# Fitting a minibinder to an acidic helix of acyl carrier protein

How can a binder cover exposed hydrocarbon that is surrounded by negative charge? This site on the acyl carrier protein of the Agrobacterium tumefaciens complex mixes leucine and isoleucine side chains with aspartates and glutamates, which are costly to shield from water without a polar partner. All structures and binding outcomes here come from computer prediction, not from an assay.

Target sequence: MADNNVFERIKNTMVNCQQFPADLITADATIEILGGDSLDDIELSLLLEEEFNIDIHDGTFDVNTPISDIAKAIEGIIANG

Starting binder, 88 residues: SEELKQAYKKEFLENAMAINDKVVGPLTPNARRVIKKYGREFGKFVKENDDEEKILKQMKILLKELKEDFKEVAKEDAKEAGKKGKNQ

The binder meets the target with its first two helices. Each design modifies the baseline, the best sequence so far. Replacements are always in the binder, and target residues are identified as such.

## 1. Glu14Ile, Arg32Thr, Arg40Ser

Glu14 grazes target Leu39. Arg32 forms salt bridges with target Asp41 and Asp58 and lies against Ile42, while Arg40 pairs with target Glu49. The predicted effect of replacing all three is an impairment.

Ile14 stays marginal, Thr32 rests only on target Asp58, and Ser40 skims target Leu46. The lost salt bridges are a plausible cause.

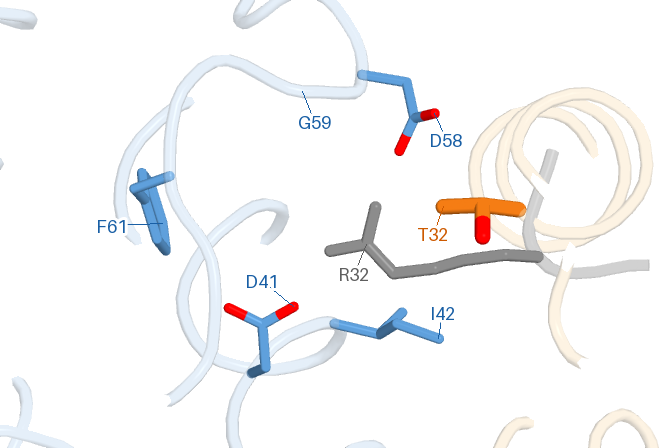
Arg32Thr near target Asp41, Ile42 and Asp58, with the old side chain gray, the new one orange and target residues blue. These views use one predicted model apiece and draw its polar contacts as dashes; the text counts only contacts that most of the models share.

## 2. Arg32Phe

Here only Arg32, which spans target Asp41, Ile42 and Asp58, changes. Relative to the baseline, Arg32Phe makes a poorer predicted binder.

The ring still covers target Ile42 but engages neither aspartate, suggesting that this hydrophobic contact alone is not enough.

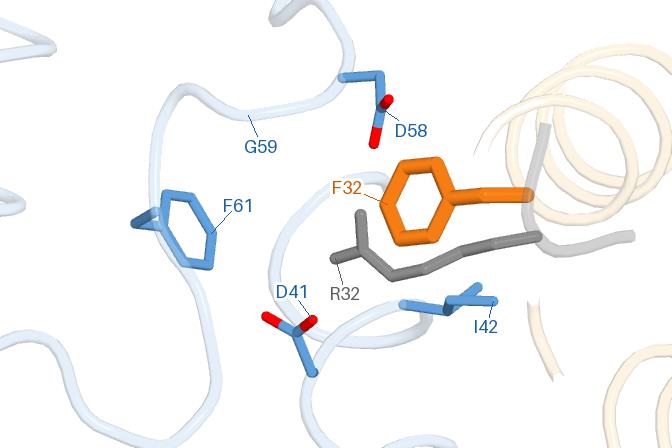
Arg32Phe beside target Asp41, Ile42 and Asp58.

## 3. Arg32Lys, Arg40Glu

These arginines pair with target Asp41 and Asp58, and with target Glu49, respectively. Predicted binding by the variant trails the baseline by a wide margin.

Lys32 keeps target Asp41 and Ile42 and hydrogen-bonds to the Phe61 backbone, but misses Asp58. Glu40 sits near target Glu49 and Asp55, where repulsion probably outweighs a new bridge from binder Lys36 to Glu49.

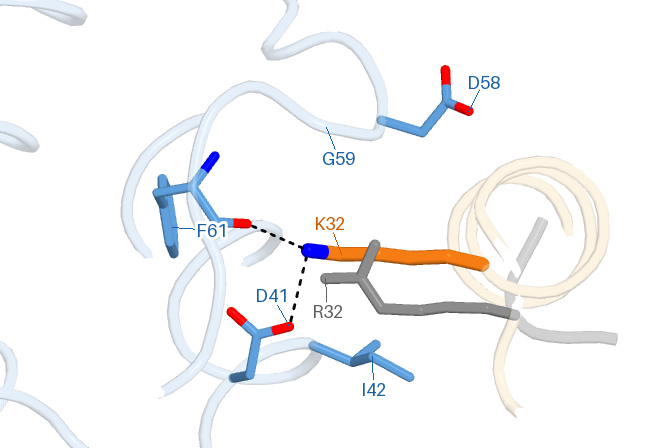
Arg32Lys with target Asp41, Ile42, Asp58 and Phe61.

## 4. Lys10Asn, Glu14Ser, Leu27Val

Lys10 packs and pairs with target Glu43. Glu14 brushes target Leu39, and loop residue Leu27 brushes target Ser38 and Ile42. The computed result is a large impairment.

Asn10 hardly reaches target Glu43, Ser14 remains peripheral, and Val27 settles on target Ser38. Binder Leu13 also loses target Ile42. Shortening three side chains may sacrifice both charge pairing and packing.

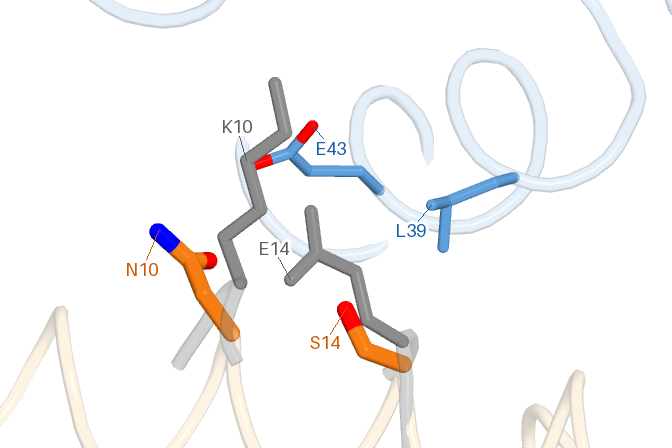
Lys10Asn and Glu14Ser near target Leu39 and Glu43.

## 5. Phe70Leu

Phe70, in helix 3, has no lasting contact with the target. Its replacement makes a better predicted binder and enters the baseline.

Leu70 is no more involved, but binder Glu14, Arg33 and Lys36 gain packing against target Leu39, Asp58 and Ile42, respectively, while binder Ile35 loses Ile42. The smaller side chain may let the helices settle differently.

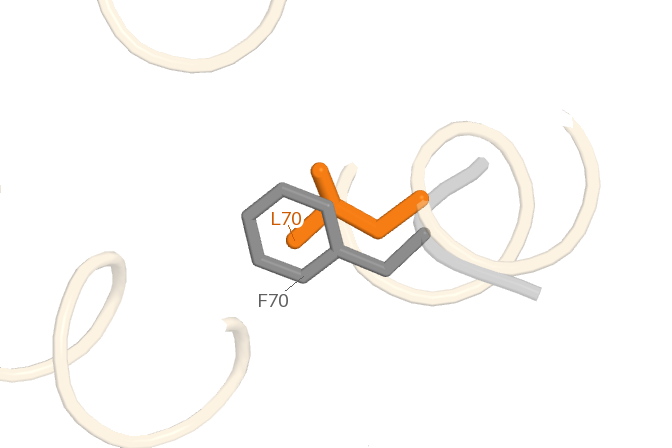
Phe70Leu, with no target residue close enough to draw.

## 6. Gln6Trp, Lys10Asn, Met17Gln

Along helix 1, Gln6 lightly touches target Cys17 and Leu47, Lys10 pairs with target Glu43, and Met17 covers target Leu39. Predicted binding falls far below the baseline.

The variant has no reliable placement on the target. Added bulk, lost charge and lost hydrophobicity could each contribute.

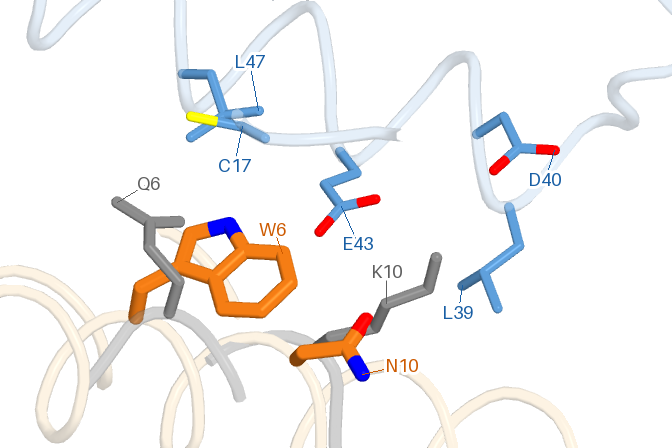
Gln6Trp and Lys10Asn near target Cys17, Leu39, Glu43 and Leu47.

## 7. Arg32Glu, Ile35Ala

Arg32 bridges target Asp41 and Asp58 beside Ile42, which binder Ile35 just grazes. The modelled effect is a severe impairment.

Ala35 stays marginal, while Glu32 puts negative charge beside target Asp41. Repulsion may disturb helix 2, since binder Lys36 loses target Leu46, Glu49 and the Ile56 backbone.

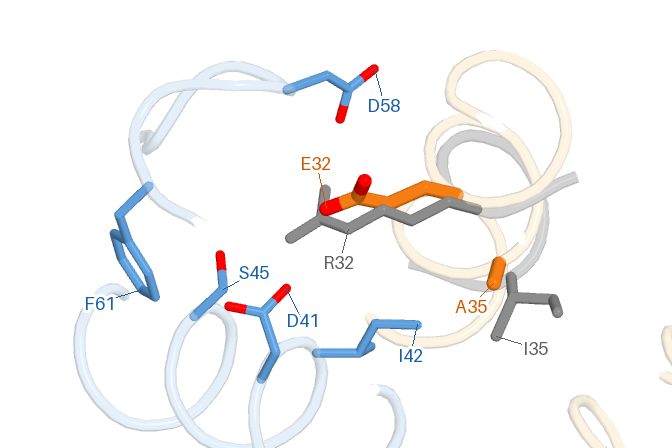
Arg32Glu and Ile35Ala near target Asp41, Ile42 and Asp58.

## 8. Glu14Asp, Arg40Phe

Glu14 now rests on target Leu39, and Arg40 lies against target Leu46 while pairing with Glu49. These replacements make a much poorer predicted binder.

Asp14 and Phe40 only skim those partners, and binder Leu13 and Lys36 lose target Ile42. Aspartate is probably too short, and the ring cannot form a salt bridge.

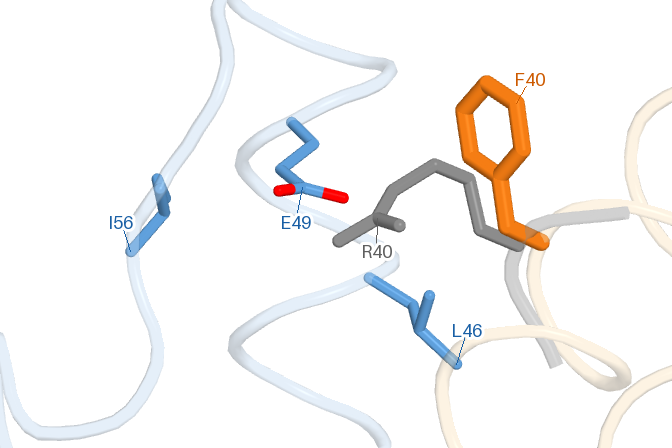
Arg40Phe beside target Leu46, Glu49 and Ile56.

## 9. Lys10Arg, Arg32Tyr

Lys10 engages target Glu43, and Arg32 engages target Asp41, Ile42 and Asp58. Predicted binding surpasses the baseline, and both replacements carry forward.

Arg10 pairs with target Asp40 as well as Glu43 and packs against Leu39, probably thanks to its length and broad guanidinium group. Tyr32 forms no salt bridge but lies on both target Ile42 and Asp58, which Phe32 does not manage. Neither replacement can be credited alone.

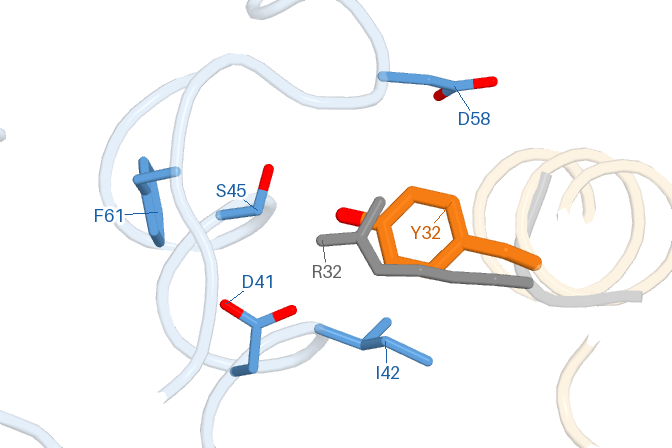
Arg32Tyr with target Asp41, Ile42, Ser45 and Asp58.

## 10. Met17Gln

Met17 packs against target Leu39. On its own, this replacement is predicted to cause a large impairment.

Gln17 keeps the contact, but binder Glu14 loses target Leu39 and binder Lys36 loses its bridge to target Glu49. A polar amide is probably a poorer cover for leucine than methionine's nonpolar chain.

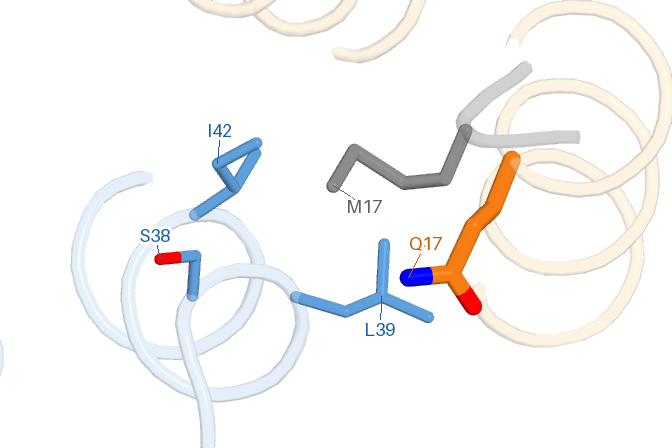
Met17Gln beside target Ser38, Leu39 and Ile42.

## 11. Glu3Lys, Asp21Lys, Lys60Asp

Glu3 and Asp21 in helix 1 and Lys60 in helix 3 make no persistent target contact. Together the replacements give a better predicted binder and join the baseline.

The new residues also stay clear of the target, so contacts do not explain the gain. The more positive net charge may suit this acidic protein.

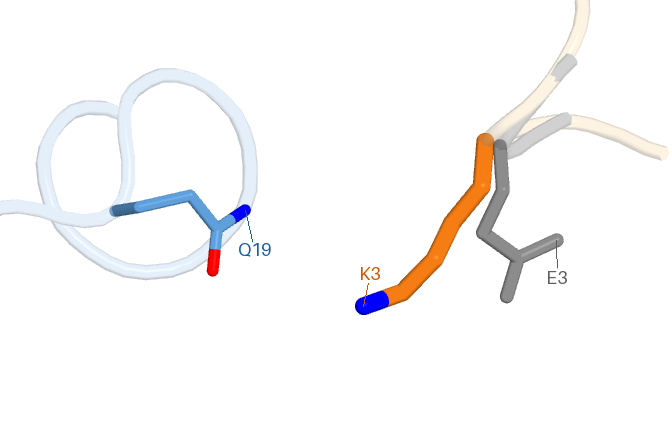
Glu3Lys with target Gln19.

## 12. Lys36Tyr, Arg40Phe

Lys36 pairs with target Glu49 and Asp58, packs against Leu46, and hydrogen-bonds to Ser45 and the Ile56 backbone. Arg40 also pairs with target Glu49. Predicted binding lags far behind the baseline.

No dependable complex emerges, perhaps because neutral rings leave this cluster of target oxygens without a positive partner.

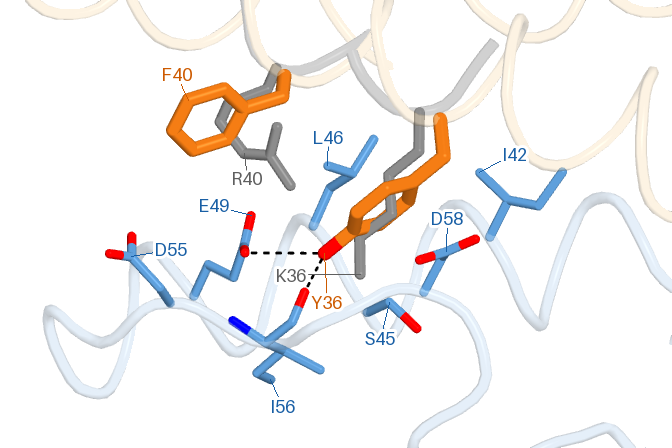
Lys36Tyr and Arg40Phe near target Ser45, Leu46, Glu49 and Asp58.

## 13. Leu13His, Arg33Asn, Lys36His

Leu13 nestles against target Ile42, Glu43 and Leu46. Arg33 pairs with target Asp58, and Lys36 holds the network around target Ser45 and Glu49. The computed effect is a major impairment.

His13 loses target Ile42, and Asn33 scarcely meets target Asp58. His36 keeps target Ser45 and Leu46 but forms no salt bridge. Weaker packing and lost charge probably add up.

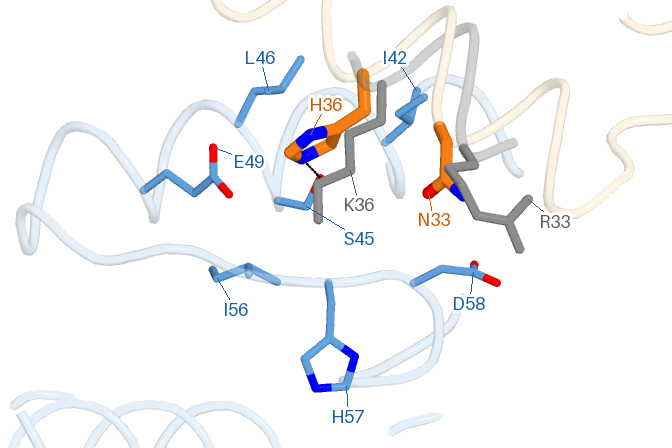
Lys36His and Arg33Asn near target Ser45, Leu46, Glu49 and Asp58.

## 14. Gln6Tyr, Leu13Arg

Gln6 touches target Cys17 and hydrogen-bonds to Glu43, while Leu13 sits among target Ile42, Glu43 and Leu46. The pair makes a far poorer predicted binder.

Its position on the target is uncertain. Even on an acidic surface, arginine may be too long and polar for this hydrophobic spot, though Tyr6 could share responsibility.

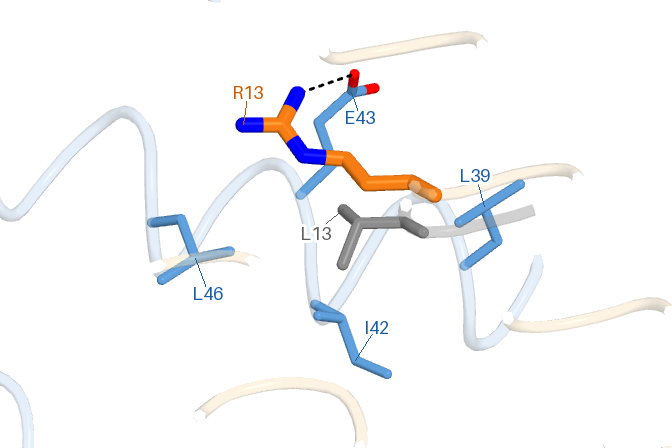
Leu13Arg among target Leu39, Ile42, Glu43 and Leu46.

## 15. Ala74Lys

Ala74, in helix 3, makes no sustained target contact. Predicted binding resembles that of the baseline, which stays unchanged.

Lys74 also stays off the interface. Extra positive charge does not seem to help everywhere.

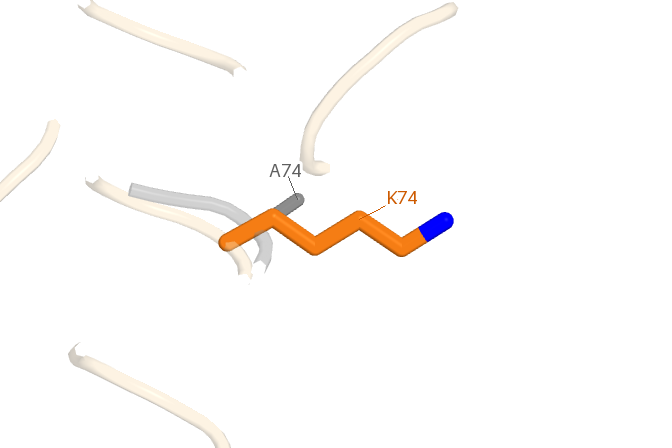
Ala74Lys, with no target residue within drawing range.

## 16. Leu13Trp

This time only Leu13, packed against target Ile42, Glu43 and Leu46, is replaced. The prediction is a large impairment.

No trustworthy binding arrangement results. Tryptophan is hydrophobic but probably too bulky here, and the histidine and arginine variants also fit a need for a compact, nonpolar side chain.

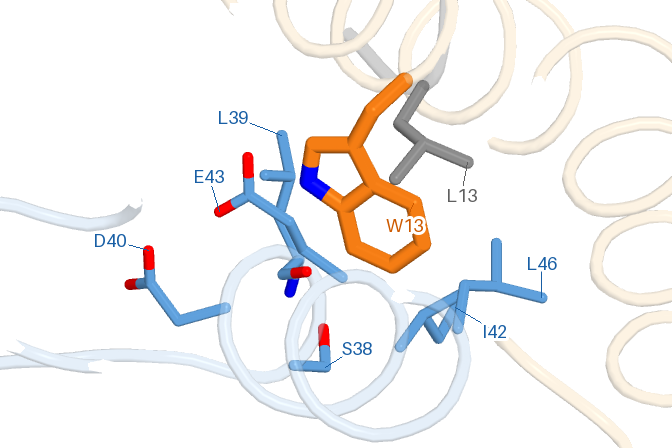
Leu13Trp laid onto the earlier design's pose, near target Leu39, Ile42, Glu43 and Leu46.

## 17. Met17Glu, Gly43Ser

Met17 covers target Leu39, and binder Gly43 in helix 2 grazes target Glu50. These replacements make a poorer predicted binder.

Glu17 still meets target Leu39, and Ser43 skims target Leu46 and Glu50. As with Gln17, binder Glu14 loses target Leu39 and binder Lys36 loses its bridge to target Glu49. Polarity at position 17 may again be costly, but the contacts do not clearly explain the smaller penalty.

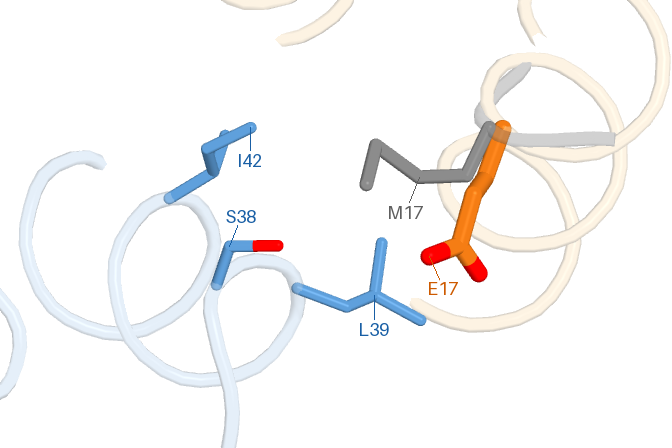
Met17Glu beside target Ser38, Leu39 and Ile42.

## 18. Arg10Met

Arg10 pairs with target Asp40 and Glu43 and packs against Leu39 and Glu43. Predicted binding falls well short of the baseline, a large loss.

Met10 retains only packing against target Glu43, while binder Gln6 and Glu14 lose target Cys17 and Leu39. A long, flexible chain appears insufficient without the charge.

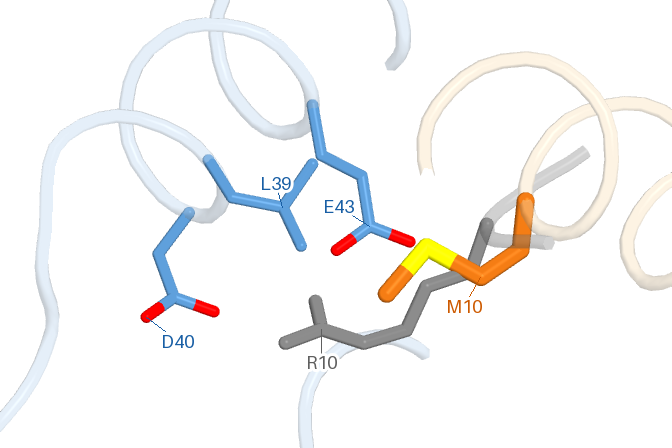
Arg10Met with target Leu39, Asp40 and Glu43.

## 19. Arg10Tyr, Arg40Val

Arg10 bridges target Asp40 and Glu43 beside Leu39, and Arg40 bridges target Glu49. The modelled result is a severe impairment.

Tyr10 keeps only target Leu39, and Val40 just brushes target Leu46 and Glu49. Binder Gln6, Glu14 and Met17 also lose packing. Removing salt bridges from both helices probably loosens the whole interface.

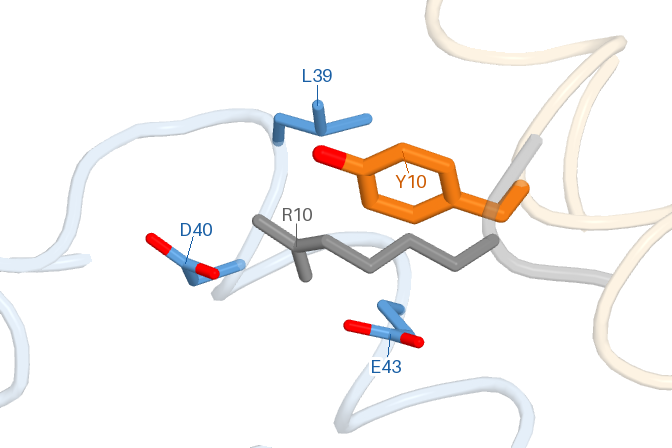
Arg10Tyr with target Leu39, Asp40 and Glu43.

## What this target wants

Design 11 is the best overall, carrying Glu3Lys, Lys10Arg, Asp21Lys, Arg32Tyr, Lys60Asp and Phe70Leu. It is predicted to bind far better than the start, with a confidently modelled interface.

Final binder: SEKLKQAYKREFLENAMAINKKVVGPLTPNAYRVIKKYGREFGKFVKENDDEEKILKQMDILLKELKEDLKEVAKEDAKEAGKKGKNQ

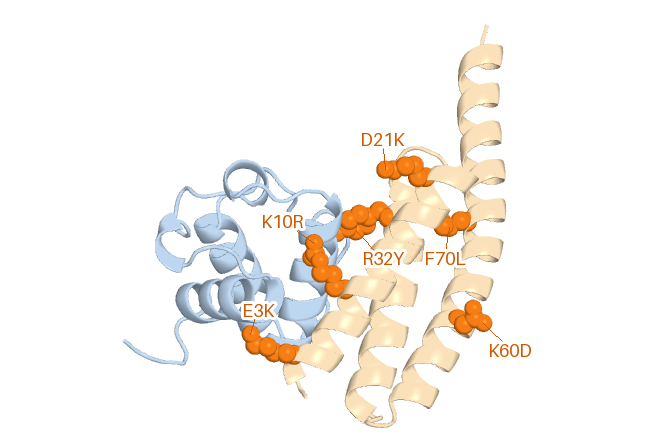
The final complex, with the target pale blue, the binder pale orange and side chains that differ from the start as orange spheres.

The predictions favor a snug nonpolar center: binder Leu13 against target Ile42 and Leu46, and Met17 over target Leu39. Binder Leu27 and Tyr32 add cover for target Ile42, with the tyrosine also reaching Asp58.

Around that center, they favor long, positive side chains. Binder Arg10 serves target Asp40 and Glu43, Lys36 serves target Glu49 and Asp58, and Arg33 and Arg40 reinforce those last partners. Binder Lys9 pairs with target Glu50, although it is never varied. Evidence for positions 33, 36 and 40 comes only from combined replacements.

The predictions argue against bulk or polarity at binder position 13, polar residues at 17, neutral residues at 10, 36 and 40, and acids at 32 or 40. Positions outside the interface also merit testing, since both Phe70Leu and a set of surface charge changes improve predicted binding without steady target contact.